# Swapping antibody side chains against Heat shock protein 15

The target was Heat shock protein 15: MRLDKWLWAARFYKTRRLATDEINKGRVKVNGSEAKPARNVAVGDLLTIRKLQTIFEVEVRQLIEQRGPASVATTMYTETDESIKRREHERELRRLSPQPSSETLTSRDKRRLRDVKQGKIF

The starting antibody Fv, numbered sequentially along each chain, was: VH: EVKLVESGGGLVQPGGSLTLSCATSGFIFSLRHMYWVRQTPEKRLEWVAYIAPDGSASYYSDAVKGRFTISRDNAKNTLFLQMSRLKSEDTAVYYCARHSYGALYYWGQGTSVTVSS VL: DVVMTQTPLSLPVSLGDQASISCRSSQSLLELNTKNLLHWYLQKPGQSPKLLIYKVSNRASGVPDRFSGSGSGTDFTLKISRVEAEDLGVYFCSQDIGNFRVTFGGGTKLEIK

Predicted starting complex, target first:
Amino acid sequence: MRLDKWLWAARFYKTRRLATDEINKGRVKVNGSEAKPARNVAVGDLLTIRKLQTIFEVEVRQLIEQRGPASVATTMYTETDESIKRREHERELRRLSPQPSSETLTSRDKRRLRDVKQGKIF
Amino acid sequence: EVKLVESGGGLVQPGGSLTLSCATSGFIFSLRHMYWVRQTPEKRLEWVAYIAPDGSASYYSDAVKGRFTISRDNAKNTLFLQMSRLKSEDTAVYYCARHSYGALYYWGQGTSVTVSS
Amino acid sequence: DVVMTQTPLSLPVSLGDQASISCRSSQSLLELNTKNLLHWYLQKPGQSPKLLIYKVSNRASGVPDRFSGSGSGTDFTLKISRVEAEDLGVYFCSQDIGNFRVTFGGGTKLEIK
């Protein structure tokens, strides 16, 4: 089954054309390597899908060629523990990032933010 | 730490009903494929049911289809197995399990169900 | 369905021995889904099963390197290079072919002579 078709069927992209474009931009890797839209995927393959603000790492569970309802799509893959941890870590970094506001960060918040950026805590 | 704790087992007469629960913690439950697996008195392991992360799809072994219902409450991080029209063949220790990396990576301690007249 | 057959059913050993457990599938796992979704579990006395090896040869977290898995198609083997007391229990193989069904072997009891 083609990579671009799988990504569309699993609902990572709204259209197959968009899936193809994103693969050609190098935003999708299969088992750690850049891939072409026509690359065949297999059950157990590890996909890295770079989106604008986040990176998904998923394992292929099913090869369904039709784009069905969301209930079918959710069965087609499982996200890795590492991917979930990384996404939650990145979400916490964005929550703690300095922004224009009426409130000043405490010394504890500043220290924690530095530690998160340096990878000392998650 | 990943934790799965089953409860609700007991002694039931044939034809009776029972609902098992699996309380989870230490991971994002709503993102996980979940399973019920049972171990018979002969120590054989048998798959019982599967449920998708959002609860939108579920599948059953032929032995329990039509009698058992798997469900989940993602707000409470809890998996359920509703069992009806129980038979002596349903006597087993029931485990909930979390799927990861193509396998049933984490298992609970199990809860015992005995179906006996 | 895919039937998983384990041999032997009971494997008596002395501590320090090498042990070998066989698992055979009724259908080629390569033909079914291409990734040899064949796994091994250990159930120690009084405990639930724990994942030992996934996808034929990958050790789960915390599993010592004296455990190794191999095989393809229909024939799979779990080896323990030097059996220790904490290795005693029942070993199960299983397959998951991505169709929501999991089937298990009948188990192999590793026990002291």
């Amino acid at each position: 089954m083609r990579l671009d078709k799988w990504l569309w069927a699993a609902r990572f992209y709204k259209t197959r054309r968009l899936a193809t474009d994103e693969i050609n931009k190098g935003r999708v890797k299969v088992n750690g390597s850049e891939a072409k839209p026509a690359r065949n995927v297999a059950v157990g393959d590890l996909l890295t899908i770079r989106k604008l603000q986040t990176i998904f790492e998923v394992e292929v569970r099913q090869l369904i060629e039709q784009r069905g309802p969301a209930s079918v799509a959710t069965t087609m893959y499982t996200e890795t523990d590492e991917s979930i941890k990384r996404r939650e870590h990145e979400r916490e970094l964005r929550r703690l990032s300095p922004q224009p506001s009426s409130e000043t960060l405490t010394s504890r918040d500043k220290r924690r933010l530095r530690d998160v950026k340096q990878g000392k805590i998650f | 730490e990943v934790k799965l704790v089953e409860s609700g087992g007991g002694l039931v007469q044939p034809g009776g009903s029972l609902t098992l629960s699996c309380a989870t913690s230490g991971f994002i439950f709503s993102l996980r494929h979940m399973y019920w697996v049972r171990q018979t008195p002969e120590k054989r392991l048998e798959w019982v049911a599967y449920i998708a992360p959002d609860g939108s799809a579920s599948y059953y072994s032929d032995a329990v289809k039509g009698r058992f219902t798997i469900s989940r409450d993602n707000a409470k991080n809890t998996l359920f197995l509703q069992m009806s029209r129980l038979k002596s063949e349903d006597t087993a220790v029931y485990y909930c399990a979390r799927h990861s990396y193509g396998a049933l990576y984490y298992w609970g301690q199990g809860t015992s169900v005995t179906v006996s007249s | 369905d895919v039937v998983m057959t384990q041999t032997p059913l009971s494997l008596p050993v002395s501590l320090g021995d090498q042990a070998s457990i066989s698992c055979r599938s009724s259908q080629s796992l390569l033909e079914l889904n291409t990734k040899n979704l064949l796994h091994w579990y250990l159930q120690k006395p009084g405990q639930s099963p724990k994942l030992l090896i996934y996808k034929v040869s990958n050790r789960a977290s915390g599993v010592p390197d004296r455990f190794s898995g191999s095989g393809s198609g229909t024939d799979f083997t779990l080896k323990i290079s030097r059996v220790e007391a904490e290795d005693l229990g029942v070993y199960f193989c299983s397959q998951d072919i991505g169709n929501f069904r999991v089937t298990f072997g009948g188990g192999t009891k590793l026990e002291i002579k």

All structures and binding effects described here were computed, not measured.

## Trial 1: heavy Y106 to I, light F100 to V

Swapping Y to I at heavy position 106 and F to V at light position 100 was predicted to impair binding. Heavy Y106, in CDR-H3, had grazed target D81, while light F100, in CDR-L3, had rested against target Q62 and T75. The variant could not be placed reliably, so the cost of removing either ring was unclear.

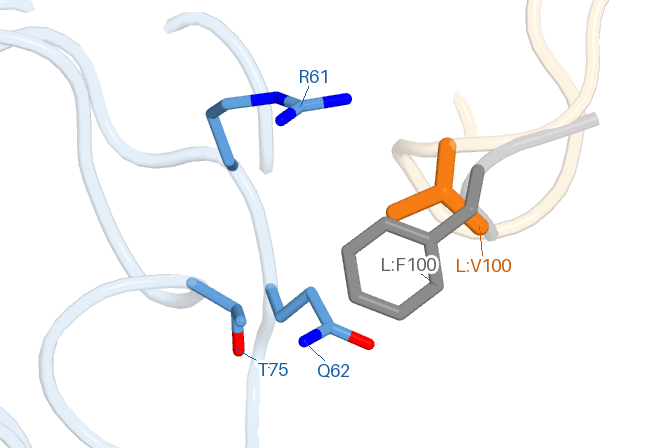
Light F to V at position 100, overlaid on the earlier pose, with the old side chain gray, the new one orange and target R61, Q62 and T75 blue. In every panel, a dashed line is a polar contact in that particular model; the text counts only contacts that most of the models share.

## Trial 2: heavy A57 to D, heavy Y106 to K

Predicted affinity was much lower after two heavy swaps, A to D at position 57 and Y to K at position 106. Heavy A57, in CDR-H2, had lightly touched target S71 and T75. Lysine at 106 might seem a natural partner for target D81, but no dependable pose emerged to support that pairing. The starting sequence remained the working design.

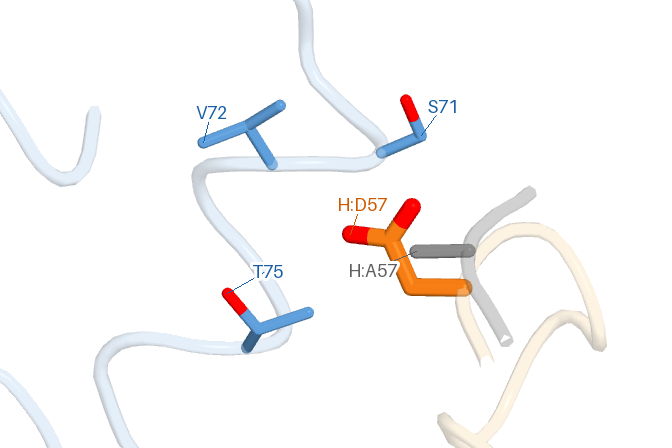
Heavy A to D at position 57, with target S71, V72 and T75.

## Trial 3: heavy A52 to V, heavy G102 to V

The modelled interface improved with A to V at heavy position 52 and G to V at heavy position 102. In CDR-H2, V52 kept alanine's faint contact with target T74 and T75 and also brushed S71. In CDR-H3, V102 gave up glycine's backbone hydrogen bond to target E59 and only skimmed E59 and R61.

Elsewhere, heavy Y59 settled against target T75, heavy R32 lost its hydrogen bond to the target E79 backbone, and heavy S56 left target S71. These mixed changes did not clearly explain the gain. Both swaps were kept.

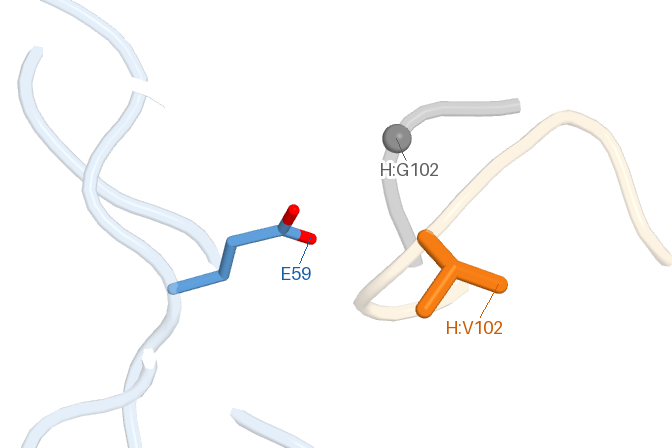
Heavy G to V at position 102, beside target E59.

## Trial 4: heavy Y101 to T, light F100 to W

Together, Y to T at heavy position 101 and F to W at light position 100 were expected to enhance affinity. In CDR-H3, threonine lay against target E59 and T80, as tyrosine had. Light F100 had leaned on target T75, whereas tryptophan spread across R61, Q62, T75 and T78 and hydrogen-bonded to the T75 backbone. Its larger ring offers more surface and an NH donor, though either swap could have supplied the gain. Both joined the working design.

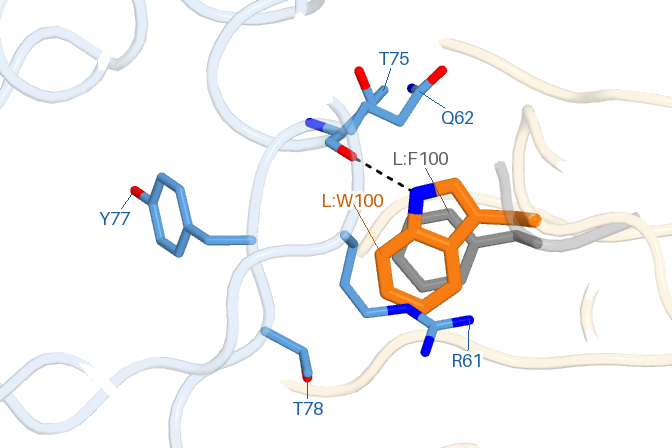
Light F to W at position 100, with target R61, Q62, T75, Y77 and T78.

## Trial 5: heavy V52 to F, light L37 to F

The modelled interface deteriorated sharply with V to F at heavy position 52 and L to F at light position 37. Heavy V52 had just reached target T74 and T75, and light L37, in CDR-L1, had sat against target V43. One of the rings may have crowded its site, but without a reliable pose that remained a guess. Neither was kept.

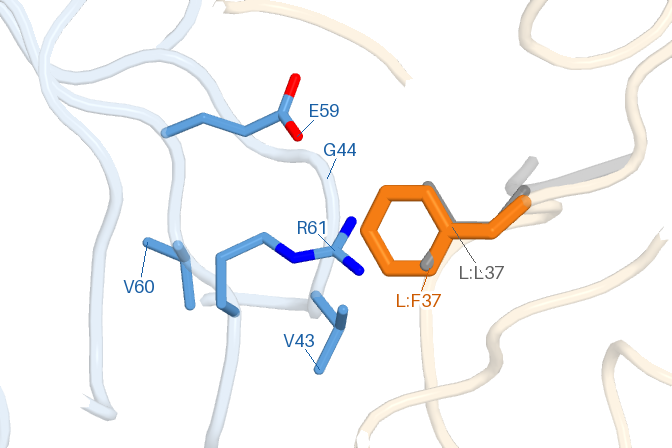
Light L to F at position 37, overlaid on the earlier pose, near target V43, G44 and R61.

## Trial 6: heavy V52 to S

Predicted affinity was higher with V to S at heavy position 52. Serine grazed target T74 and T75 just as valine had. The new contacts lay elsewhere: light K35 formed a backbone-to-backbone hydrogen bond with target V43, and light L37 met target G44. A small polar side chain may have suited the neighbouring threonines and let the antibody settle differently. Serine was carried forward.

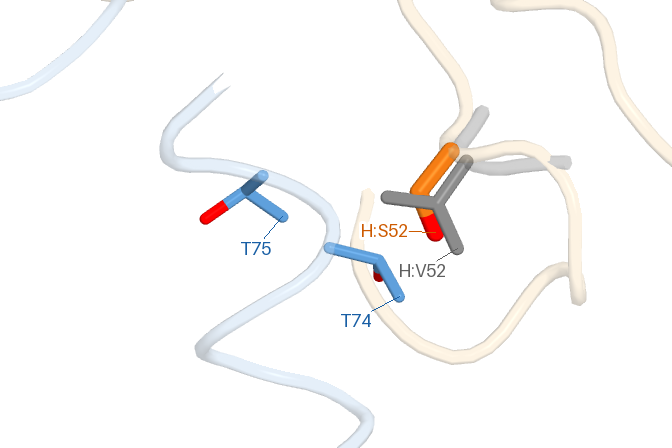
Heavy V to S at position 52, beside target T74 and T75.

## Trial 7: light L37 to F, light G98 to P

Two light swaps, L to F at position 37 and G to P at position 98, left predicted affinity about the same. Phenylalanine covered target V43 and G44 like leucine, while proline in CDR-L3 lost glycine's glancing contacts with target V43, R61 and Q62. Light N33 and K35 lost their backbone hydrogen bonds to target V43, perhaps offset by heavy I28 meeting target I84. The working design stayed as it was.

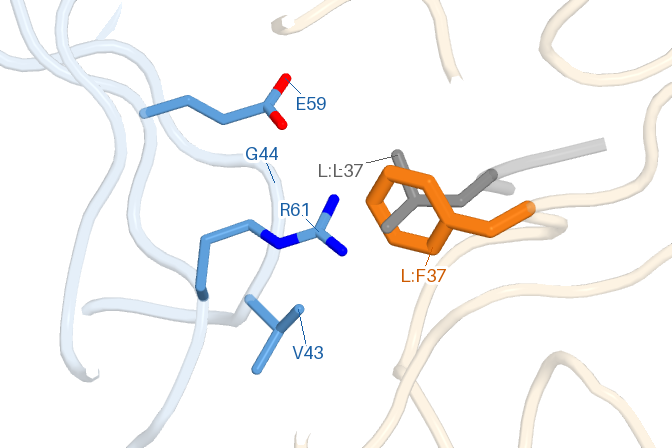
Light L to F at position 37, with target V43, G44, E59 and R61.

## Trial 8: light W100 to F

Reverting W to F at light position 100 made little difference to predicted binding. Phenylalanine still lay across target R61, T75 and T78, but lacked the Q62 contact and the hydrogen bond to T75. Heavy T101 also parted from target E59, and light L37 from target G44. An aromatic ring apparently sufficed, hinting that heavy T101 had contributed in trial 4. Tryptophan stayed.

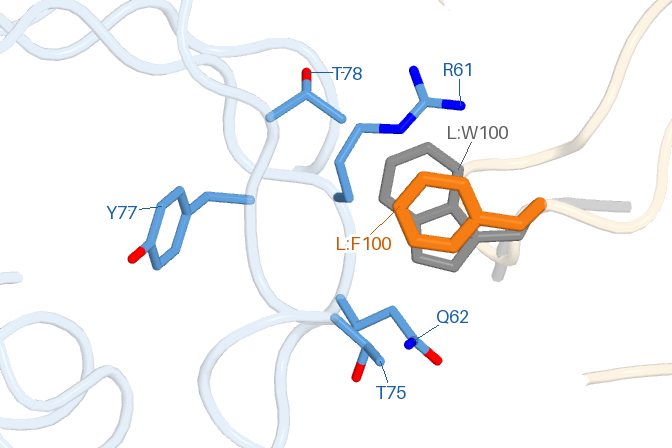
Light W to F at position 100, among target R61, Q62, T75, Y77 and T78.

## Trial 9: light L37 to F

On its own, L to F at light position 37 was expected to leave affinity essentially unchanged. The ring kept leucine's contacts with target V43 and G44. Heavy I28 gained target I84, while light K35 lost its backbone bond to target V43 and light W100 lost target Q62. Leucine was retained, but this tolerance made heavy F52 the likelier problem in trial 5.

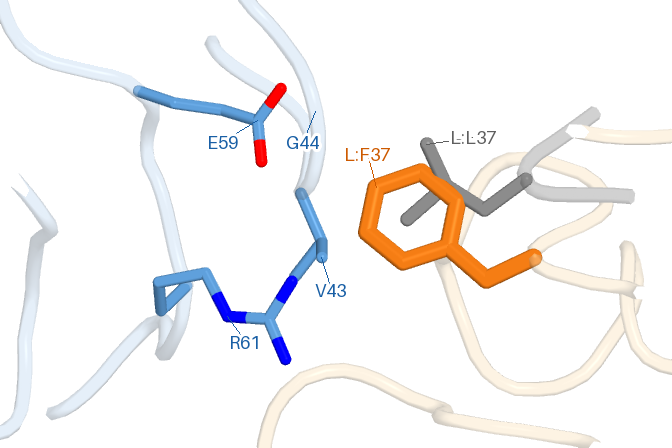
Light L to F at position 37, near target V43, G44, E59 and R61.

## Trial 10: heavy L31 to H, light W100 to D

Combining L to H at heavy position 31 with W to D at light position 100 was predicted to impair binding severely. In CDR-H1, histidine preserved leucine's contact with target I84 and added a hydrogen bond to E88. Aspartate, however, replaced tryptophan's broad footprint with a faint touch on target R61, forming no salt bridge despite their opposite charges. The lost packing probably outweighed the new bond, and both swaps were dropped.

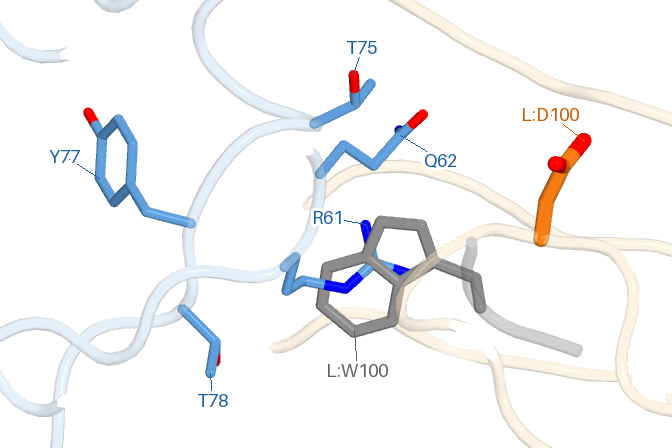
Light W to D at position 100, with target R61, Q62, T75, Y77 and T78.

## Trial 11: light W100 to P

Predicted affinity was far lower with W to P at light position 100. Tryptophan had covered target R61, Q62, T75 and T78, but proline made no lasting contact. It lacks an aromatic face and restricts the backbone, so it may also have distorted CDR-L3. The swap was discarded.

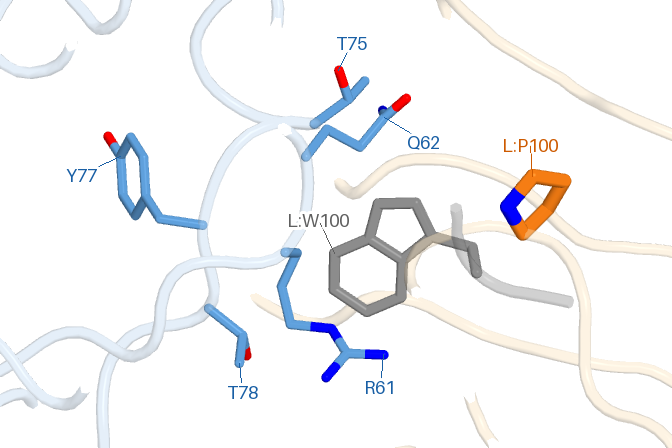
Light W to P at position 100, near target R61, Q62, T75, Y77 and T78.

## Trial 12: heavy H33 to W

With H to W at heavy position 33, the modelled interface deteriorated badly. This CDR-H1 histidine had hydrogen-bonded to the target Y77 backbone and nestled against T78, whereas tryptophan met only T75. Heavy S56, light L37 and light W100 also lost target S71, G44 and Q62, respectively. The bulkier ring probably could not reproduce histidine's bonding geometry and shifted the wider fit. Histidine stayed.

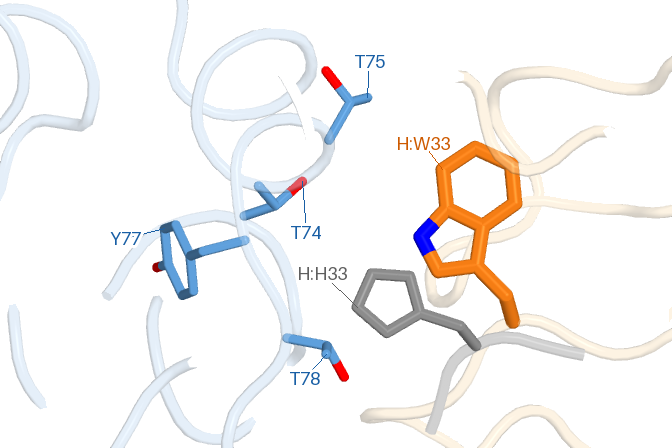
Heavy H to W at position 33, with target T74, T75, Y77 and T78.

## Trial 13: heavy A57 to H

Swapping A to H at heavy position 57 was predicted to improve binding. Alanine had scarcely reached target T75, but histidine lay against S71, V72 and T75 on a target helix. The ring seemed to fill space that a methyl group could not, outweighing the loss of heavy S56's contact with target S71. It entered the working design.

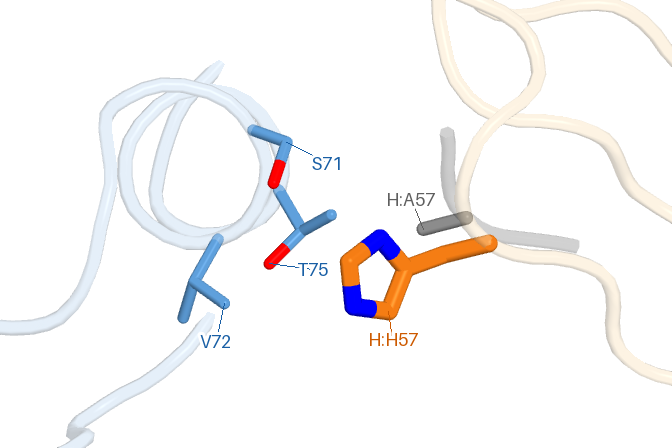
Heavy A to H at position 57, beside target S71, V72 and T75.

## Trial 14: light K35 to Q

Predicted affinity held roughly steady after K to Q at light position 35. Glutamine kept the CDR-L1 backbone bond to target V43, lost the G44 contact and replaced the salt bridge to D45 with a hydrogen bond. Light T34 also came against target V43. A neutral polar partner for target D45 thus appeared adequate, though lysine was retained.

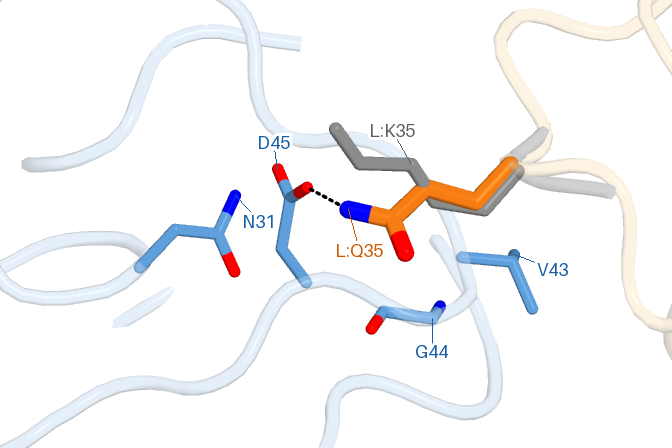
Light K to Q at position 35, with target N31, V43, G44 and D45.

## Trial 15: light W100 to S

The swap of W to S at light position 100 was expected to reduce affinity. Tryptophan had spanned target R61, Q62, T75 and Y77 and bonded to the T75 backbone, while serine merely brushed Q62. Heavy H33 picked up target T75, apparently too little to replace the ring. Serine was not adopted.

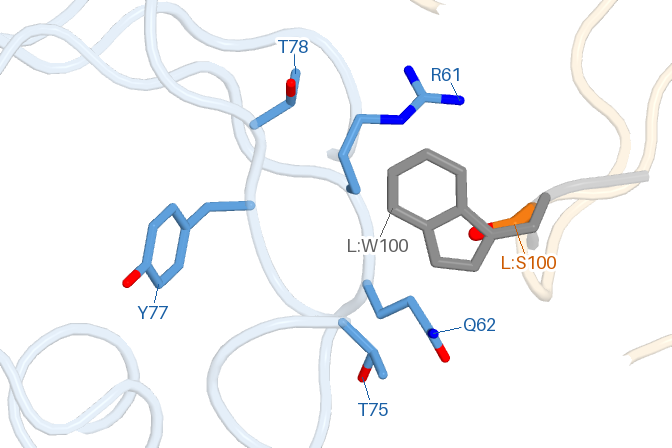
Light W to S at position 100, among target R61, Q62, T75, Y77 and T78.

## Trial 16: heavy S52 to Y, light I97 to T

Pairing S to Y at heavy position 52 with I to T at light position 97 gave much lower predicted affinity. Tyrosine met target T75 more fully than serine had, while threonine in CDR-L3 lost isoleucine's slight contact with target V43. Heavy H33 lost its hold on target Y77 and T78, and heavy H57 left target S71. The tyrosine may have displaced these neighbours, although its effect was not isolated. Neither swap was kept.

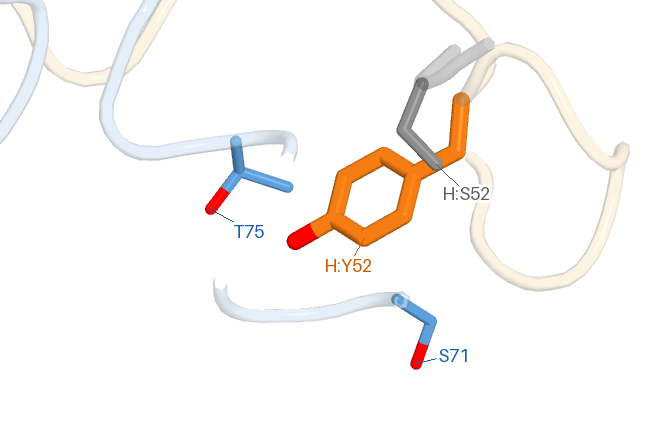
Heavy S to Y at position 52, beside target S71 and T75.

## The final design

The best design overall came from trial 13: VH: EVKLVESGGGLVQPGGSLTLSCATSGFIFSLRHMYWVRQTPEKRLEWVAYISPDGSHSYYSDAVKGRFTISRDNAKNTLFLQMSRLKSEDTAVYYCARHSTVALYYWGQGTSVTVSS VL: DVVMTQTPLSLPVSLGDQASISCRSSQSLLELNTKNLLHWYLQKPGQSPKLLIYKVSNRASGVPDRFSGSGSGTDFTLKISRVEAEDLGVYFCSQDIGNWRVTFGGGTKLEIK

It carried heavy S52, H57, T101 and V102, plus light W100. Its interface was modelled with confidence, and its predicted binding was far better than that of the starting antibody.

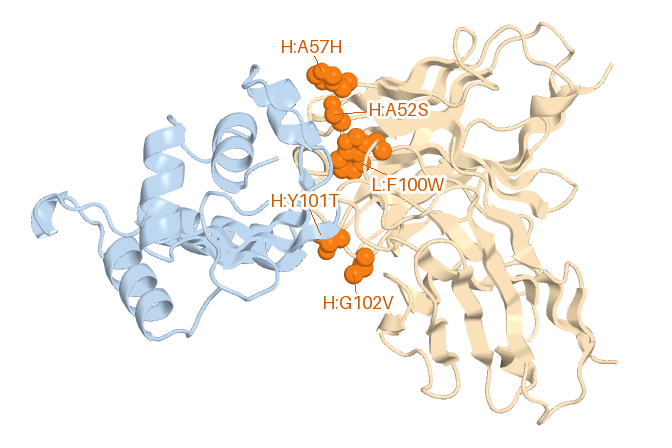
The final complex, with the target pale blue, the binder pale orange and side chains that differ from the start as orange spheres.

## What this target wants from a binder

The predictions favored an aromatic residue at light position 100, against target R61 and T75, with tryptophan and phenylalanine about equal. On the heavy chain, they favored histidine at 33 to bond with the target Y77 backbone, histidine at 57 to cover target S71, V72 and T75, and a small serine at 52. Heavy T101 and V102 arrived in successful pairs, so their individual value remained uncertain.

Around these, the final model placed hydrophobic heavy I28 and L31 on target I84. Salt bridges joined heavy R32 and R98 to target D81, light K55 to target E59, light D96 to target R61 and light K35 to target D45. Of those charged residues only light K35 was varied, and glutamine served about as well. Light position 37 accepted leucine or phenylalanine against target V43 and G44.

The predictions argued against small side chains or proline at light 100 and tryptophan at heavy 33. Large rings at heavy 52, aspartate at heavy 57 and replacements for heavy Y106 also looked risky, though that evidence came only from paired swaps.